# Redesigning a minibinder for the leucine-responsive regulatory protein

The binder covers a surface of the leucine-responsive regulatory protein from Actinomycetes where strands carrying hydrophobic and polar side chains meet helices and loops bearing several charges. It is a 79-residue minibinder built from helices and strands. Nothing here is measured experimentally: the structures and the effects on binding are all computational predictions.

Target sequence: MAAALDDVDHAIIELLRADGRMSIRAVAAQAHISRANAYARLDRLRGQGVIRGFTAVIDHEKYGKGLAAYVSVRIEQHSWERFRDYLRDIPEVDHAALVSGDVDLLLLVRVADAAALRTFVLERLQRIPEVRSTQTMFILDEPTLQGPR

Starting binder: SDELYERAQRIAEELKREGAEVTLRAVEFPEAGESFYFIFYERDGEYHVIVLQKNASGSSIKLYTLSKERFDRLKRALQ

Each step makes one or two swaps in the parent sequence, meaning the best design so far, and is judged against it. Swaps are carried forward only when the prediction improves.

1. Glu28Ala and Phe36Gln alter the binder's first two strands. Glu28 makes a backbone hydrogen bond to target Arg118, and Phe36 lies against target Thr136 and Phe138. The pair probably leaves the modelled binder holding the target less tightly. Ala28 only grazes Arg118, while Gln36 still meets Phe138 and hydrogen-bonds to the Thr136 backbone. That bond may be poor compensation for an aromatic ring, though either swap could be responsible.

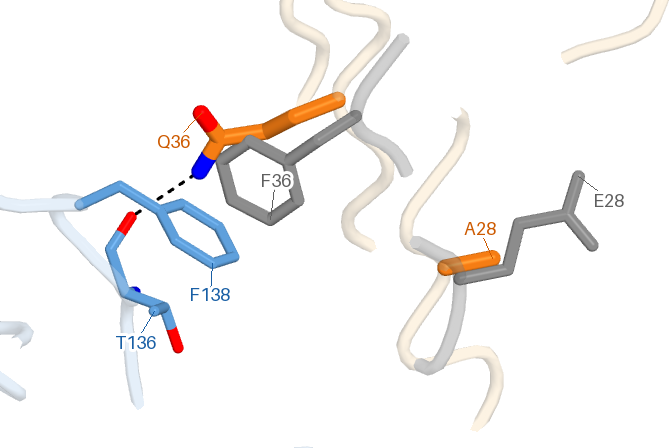
Phe36Gln and Glu28Ala with target Thr136 and Phe138, showing old side chains in gray, new ones in orange and target residues in blue. The close-ups each come from a single predicted structure, whose polar contacts are dashed; a bond that most other predictions lack is treated as absent in the text.

2. Phe29Val comes with Ala32Ser. Phe29, on the first strand, contacts target Leu117, Arg118, Thr136 and Phe138; Ala32, in the following loop, brushes target Leu122, Gln126 and Thr134. All told, the variant is predicted to bind more weakly. Val29 rests only on target Val121, and Ser32 makes little contact. Valine may be too short to fill the space between the target's helix and strand.

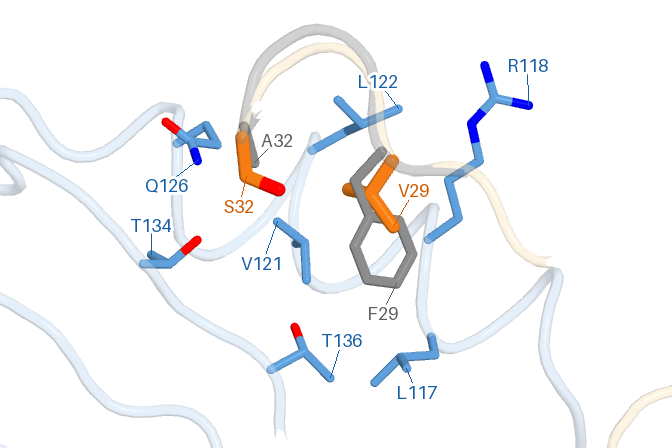
Phe29Val and Ala32Ser with target Leu117, Arg118, Val121, Gln126 and Thr134.

3. Glu34Asp and Phe36Leu both fall on the second strand. Glu34 lies against target Gln135 and Thr136, hydrogen-bonding to the latter's backbone and side chain, while Phe36 covers target Thr136 and Phe138. On its own, this pair is predicted to bind far less tightly than the parent sequence. Asp34 keeps only the bond to the backbone and Leu36 only Phe138; binder Glu28 and Arg73 also lose their links to target Arg118 and Asp59, respectively. Shrinking both side chains seems to loosen the fit around Thr136.

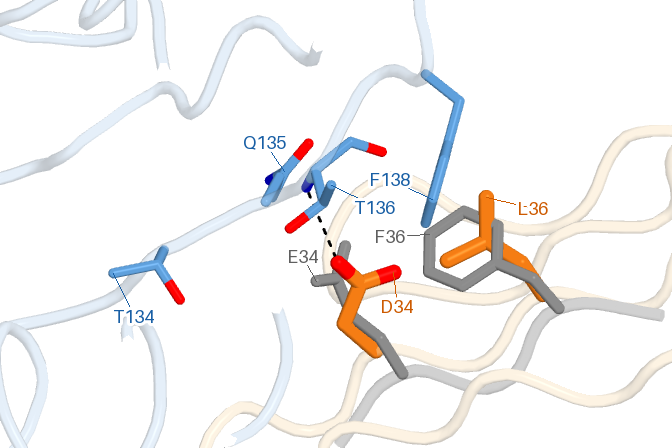
Glu34Asp and Phe36Leu with target Gln135, Thr136 and Phe138.

4. Arg70Ser and Arg73His change the second helix. Arg70 bonds to the backbone of target Leu140 and forms a salt bridge with target Asp141; Arg73 pairs with target Asp59 and Glu61. When it comes to these swaps, predicted binding stays about where it was, and neither is kept. Ser70 hydrogen-bonds to Asp141, and His73 to Glu61 and the backbone of target Gly66. These bonds may offset the lost salt bridges.

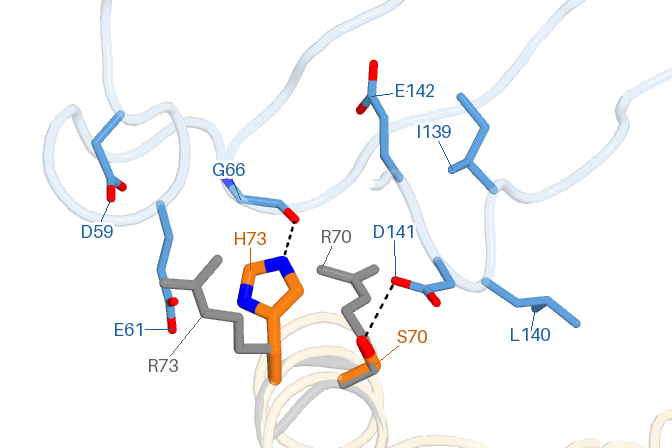
Arg70Ser and Arg73His with target Asp59, Glu61, Gly66, Leu140 and Asp141.

5. Phe38Leu replaces a second-strand ring that rests on target Phe138. The swap is expected to leave the binder less tightly bound. Leu38 makes no lasting contact with the target, suggesting that hydrophobic character is insufficient here without the ring's reach and shape.

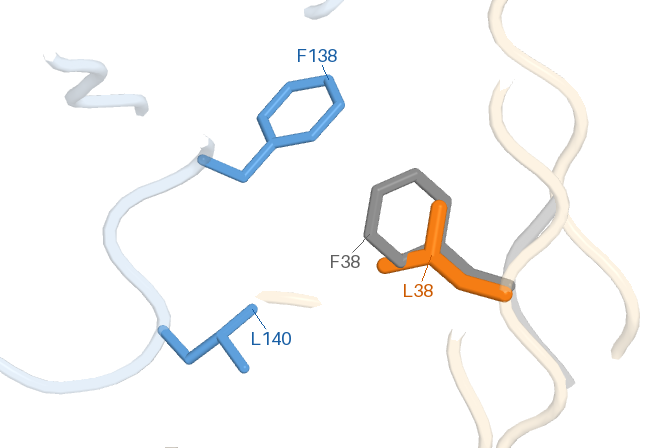
Phe38Leu with target Phe138 and Leu140.

6. Val27Tyr is paired with Glu31Leu. Val27, on the first strand, touches target Ala114 and Phe138, and loop residue Glu31 leans on target Leu122. Overall, the variant binds more weakly in the prediction. Leu31 retains Leu122, but Tyr27 meets only Ala114. Tyrosine may be too bulky to sit beside Phe138, although its effect is not isolated.

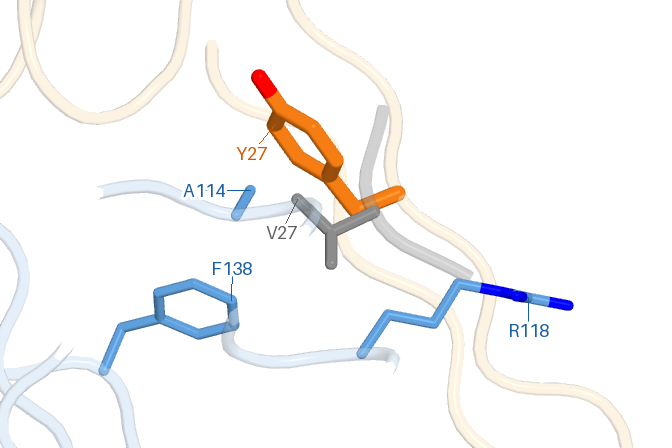
Val27Tyr with target Ala114, Arg118 and Phe138.

7. Arg76Glu reverses the charge of a second-helix residue that forms a salt bridge with target Glu61. Taken alone, the modelled variant may well bind as tightly as the parent sequence, which stays in place. Glu76 has no stable partner, and binder Arg73 loses its bridge to target Asp59. These charge pairs apparently contribute little, perhaps because water competes for them.

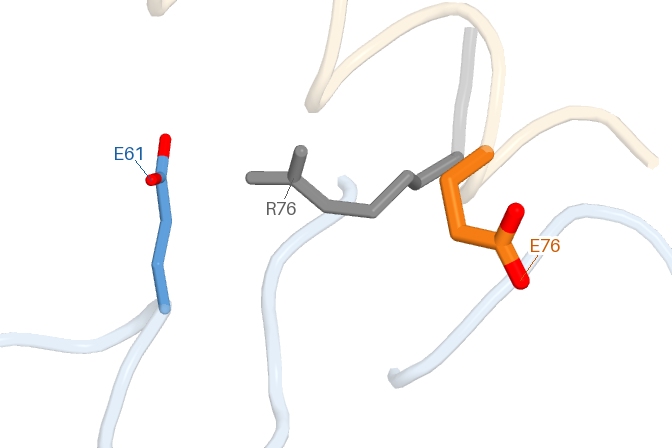
Arg76Glu with target Glu61.

8. Glu31Asp and Phe38His replace residues touching target Leu122 and Phe138, respectively. With these swaps, computed binding gets worse. The shorter Asp31 scarcely reaches Leu122, while His38 still contacts Phe138. Either the diminished loop contact or the smaller, more polar ring could explain the loss.

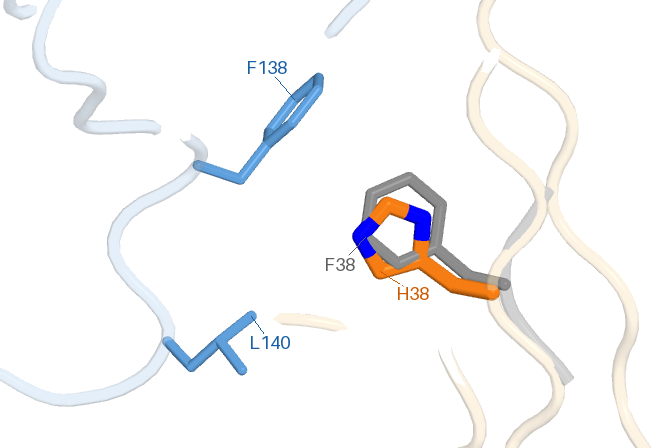
Phe38His with target Phe138 and Leu140.

9. Phe29Met exchanges the ring that touches target Leu117, Arg118, Thr136 and Phe138 for a flexible chain. By the prediction, this probably leaves the binder binding more tightly, and Met29 enters the parent sequence. It lies along Arg118, Val121 and Leu122 of the target helix, while binder Val27 trades target Ala114 for Arg118. A long, unbranched side chain may follow this helix better than a rigid ring or a short valine.

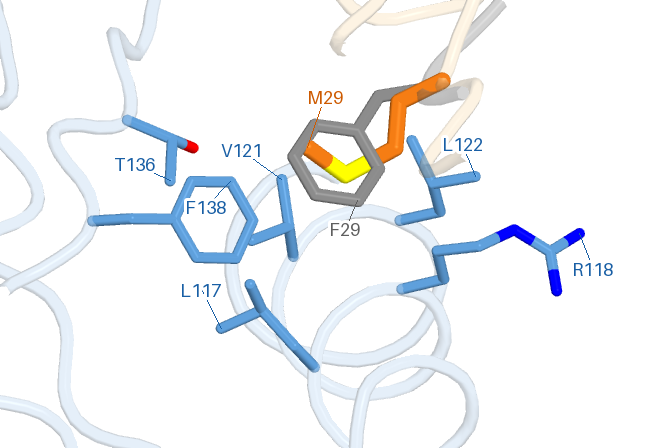
Phe29Met with target Leu117, Arg118, Val121, Leu122, Thr136 and Phe138.

10. Ala32Ile and Ala77Leu enlarge two small residues. Ala32 skims target Val121, Leu122, Gln126 and Thr134; Ala77, on the second helix, touches target Leu67 and shares a backbone hydrogen bond with target Ala114. All told, the variant is predicted to bind more strongly, and both swaps are kept. Ile32 settles against Leu122 and Gln126, while Leu77 adds target Gly66 to the existing contacts. Either or both may help by filling unused space.

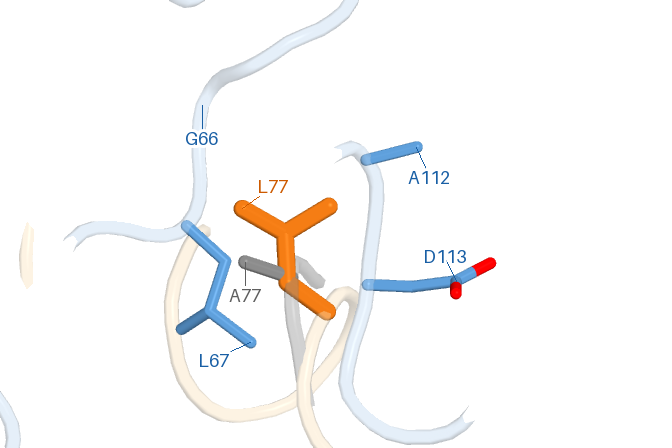
Ala77Leu with target Gly66, Leu67, Ala112 and Asp113.

11. Leu74Lys puts a charge where the second helix meets target Leu140. By itself, this variant is expected to bind about as tightly as the parent sequence, and it is set aside. Lys74 still touches Leu140, and binder Asn55 gains a hydrogen bond to target Gln135. Lysine's hydrocarbon stem presumably stands in for leucine.

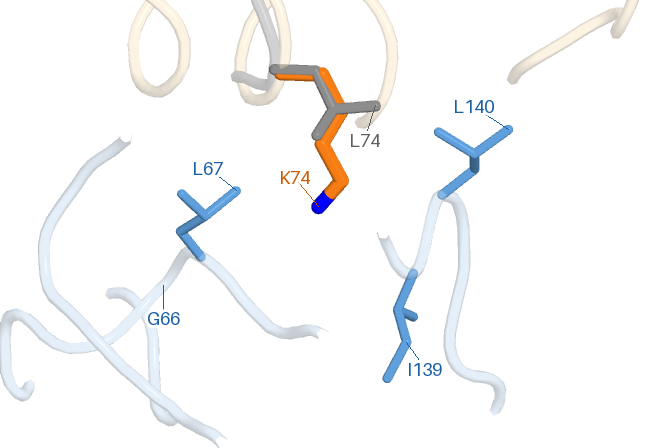
Leu74Lys with target Gly66, Leu67, Ile139 and Leu140.

12. Glu31His and Ile32Asn alter the loop, where both old residues contact target Leu122 and Ile32 also meets target Gln126. For this pair, predicted binding gets worse. His31 hardly reaches Leu122, and Asn32 hydrogen-bonds to target Gln126 and Thr134. The new polar bonds seem not to repay the lost cover over a hydrophobic leucine.

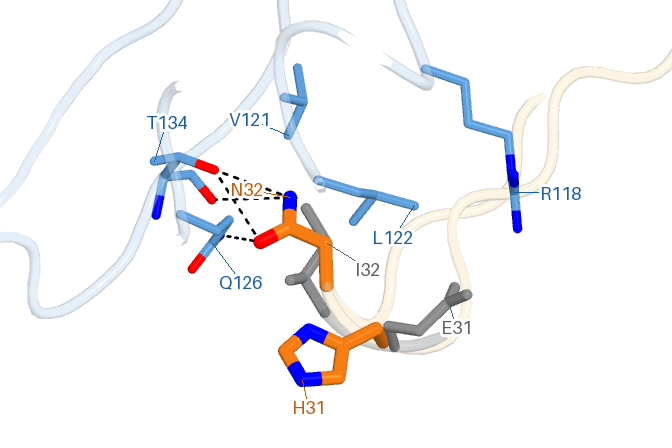
Ile32Asn and Glu31His with target Leu122, Gln126 and Thr134.

13. Phe38Met accompanies Leu66Tyr. Phe38 rests on target Phe138, while Leu66, on the binder's fourth strand, just brushes target Leu140. The swaps probably leave the modelled binder far less tightly bound. Met38 and Tyr66 keep much the same contacts, but binder Leu77 and Leu78 lose target Leu67, and the backbone bond to target Ala114 disappears. Disruption at the helix end may explain the drop, though the contacts do not show how either swap causes it.

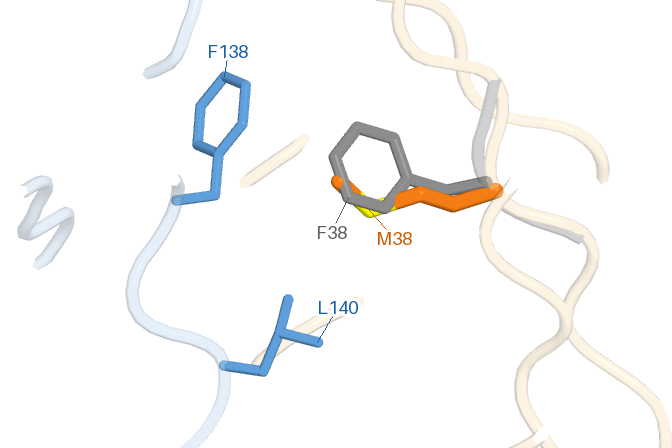
Phe38Met with target Phe138 and Leu140.

14. Phe36Tyr is combined with Arg70Gln. Phe36 covers target Thr136 and Phe138; Arg70 touches target Asp141 and bonds to the backbone of target Leu140. Altogether, the variant is computed to bind more weakly. Gln70 retains only Asp141. Tyr36 keeps the ring contacts and bonds to the Thr136 backbone, while binder Glu34 loses its hold on target Gln135 and Thr136. The added hydroxyl may displace Glu34.

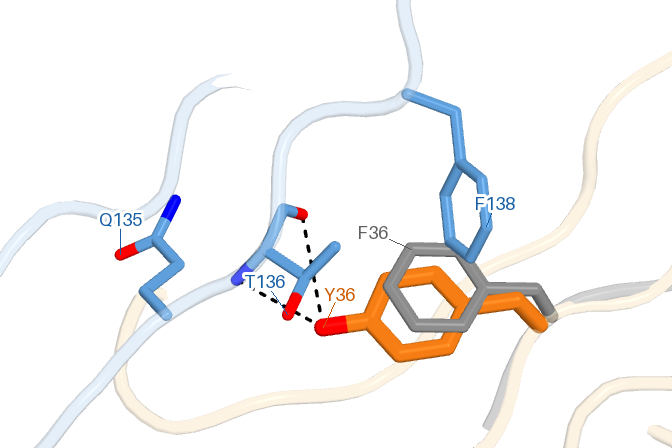
Phe36Tyr with target Gln135, Thr136 and Phe138.

15. Phe36Tyr now comes with Val51Glu. Phe36 lies on target Thr136 and Phe138, and Val51, on the third strand, grazes target Leu140. As a pair, these swaps are predicted to give far weaker binding than the parent sequence. Tyr36 again bonds to the Thr136 backbone as binder Glu34 loses its contacts, supporting the idea of competition. Glu51 finds no steady partner, and its charge near a hydrophobic patch may add a penalty.

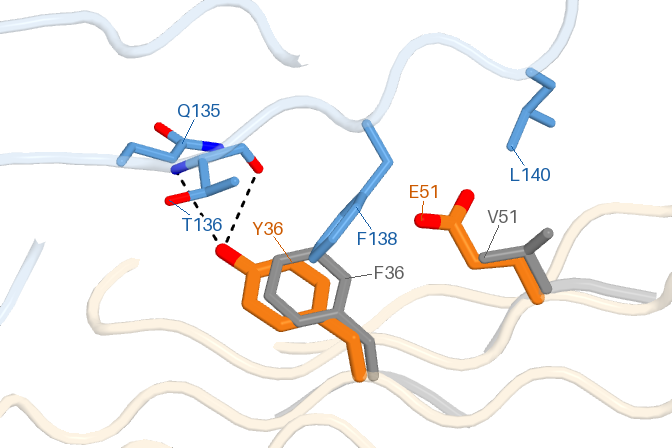
Phe36Tyr and Val51Glu with target Gln135, Thr136, Phe138 and Leu140.

16. Arg73Gln and Leu77Arg move a positive charge along the second helix. Arg73 forms a salt bridge with target Glu61; Leu77 contacts target Gly66 and Leu67 and shares a backbone bond with target Ala114. Here, predicted binding gets better, and both swaps join the parent sequence. Gln73 still touches Glu61. Arg77 preserves the leucine's contacts, reaches target Gly64, forms a salt bridge with Glu61 and hydrogen-bonds to the backbones of target Glu61 and Ala112. This network plausibly explains the gain, although neither swap is tested alone.

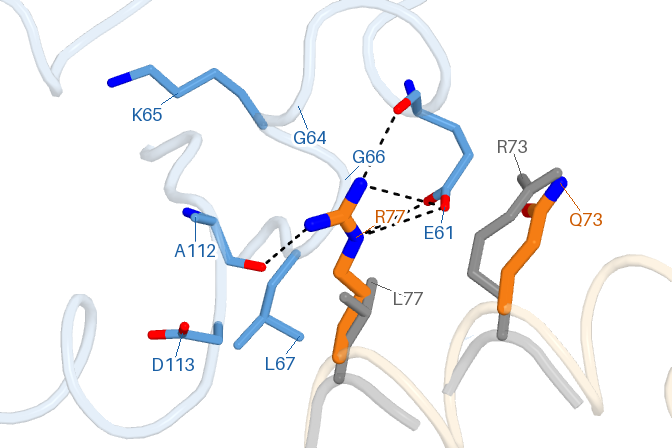
Leu77Arg and Arg73Gln with target Glu61, Gly64, Gly66, Leu67 and Ala112.

17. Met29Ile and Arg77His replace the methionine lying along target Arg118, Val121 and Leu122 and the arginine linking target Glu61 and Ala112. The pair is expected to leave the binder less tightly bound, so the parent sequence stands. Ile29 misses Val121, and binder Ile32 loses Leu122. His77 hydrogen-bonds to Glu61 and the Ala112 backbone but lacks the salt bridge, the Glu61 backbone bond and the contact with target Gly64. Shorter reach at either position could be the cause.

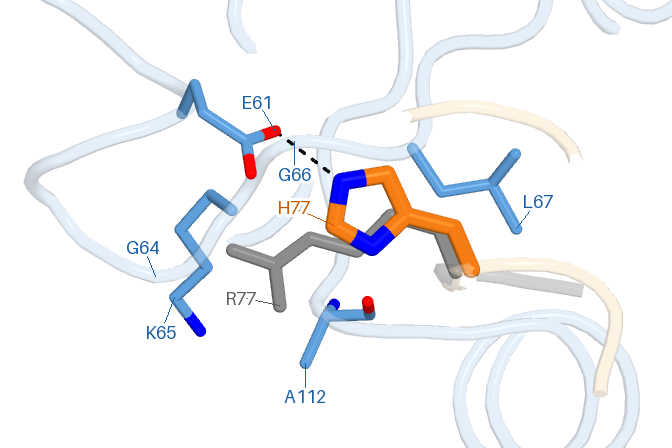
Arg77His with target Glu61, Gly64, Gly66, Leu67 and Ala112.

The best design comes from step 16 and differs from the start by Phe29Met, Ala32Ile, Arg73Gln and Ala77Arg. It is predicted to bind far better than the starting binder, and its interface is modelled with confidence.

Final binder: SDELYERAQRIAEELKREGAEVTLRAVEMPEIGESFYFIFYERDGEYHVIVLQKNASGSSIKLYTLSKERFDQLKRRLQ

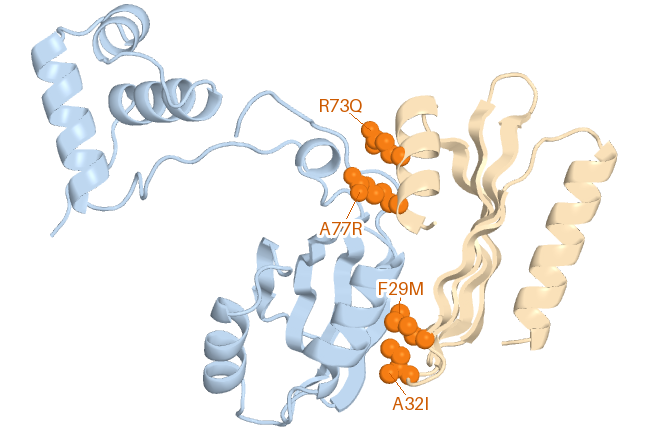
The final complex, with the target in pale blue, the binder in pale orange and side chains that differ from the start as orange spheres.

Against the target strand bearing Thr136 and Phe138, the predictions favor a compact binder Val27, phenylalanines at 36 and 38, and Glu34, long enough to bond to both backbone and side chain of Thr136. Along the target helix from Arg118 to Gln126, they favor flexible, hydrophobic Met29, with Glu31 and Ile32 covering target Leu122. Near target Glu61, Leu67 and Ala112, they favor binder Arg77, alongside Gln73, offering a long stem for packing and a charged tip for hydrogen bonds. Binder positions 70, 73, 74 and 76 appear more tolerant.

The predictions disfavor leucine at binder position 38. With less certainty, since these swaps come in pairs, they also disfavor histidine or methionine at 38, replacing Phe36 even with tyrosine, shortening Glu34, β-branched residues at 29, a bulky ring at 27, small polar residues at 32 and a negative charge at 51.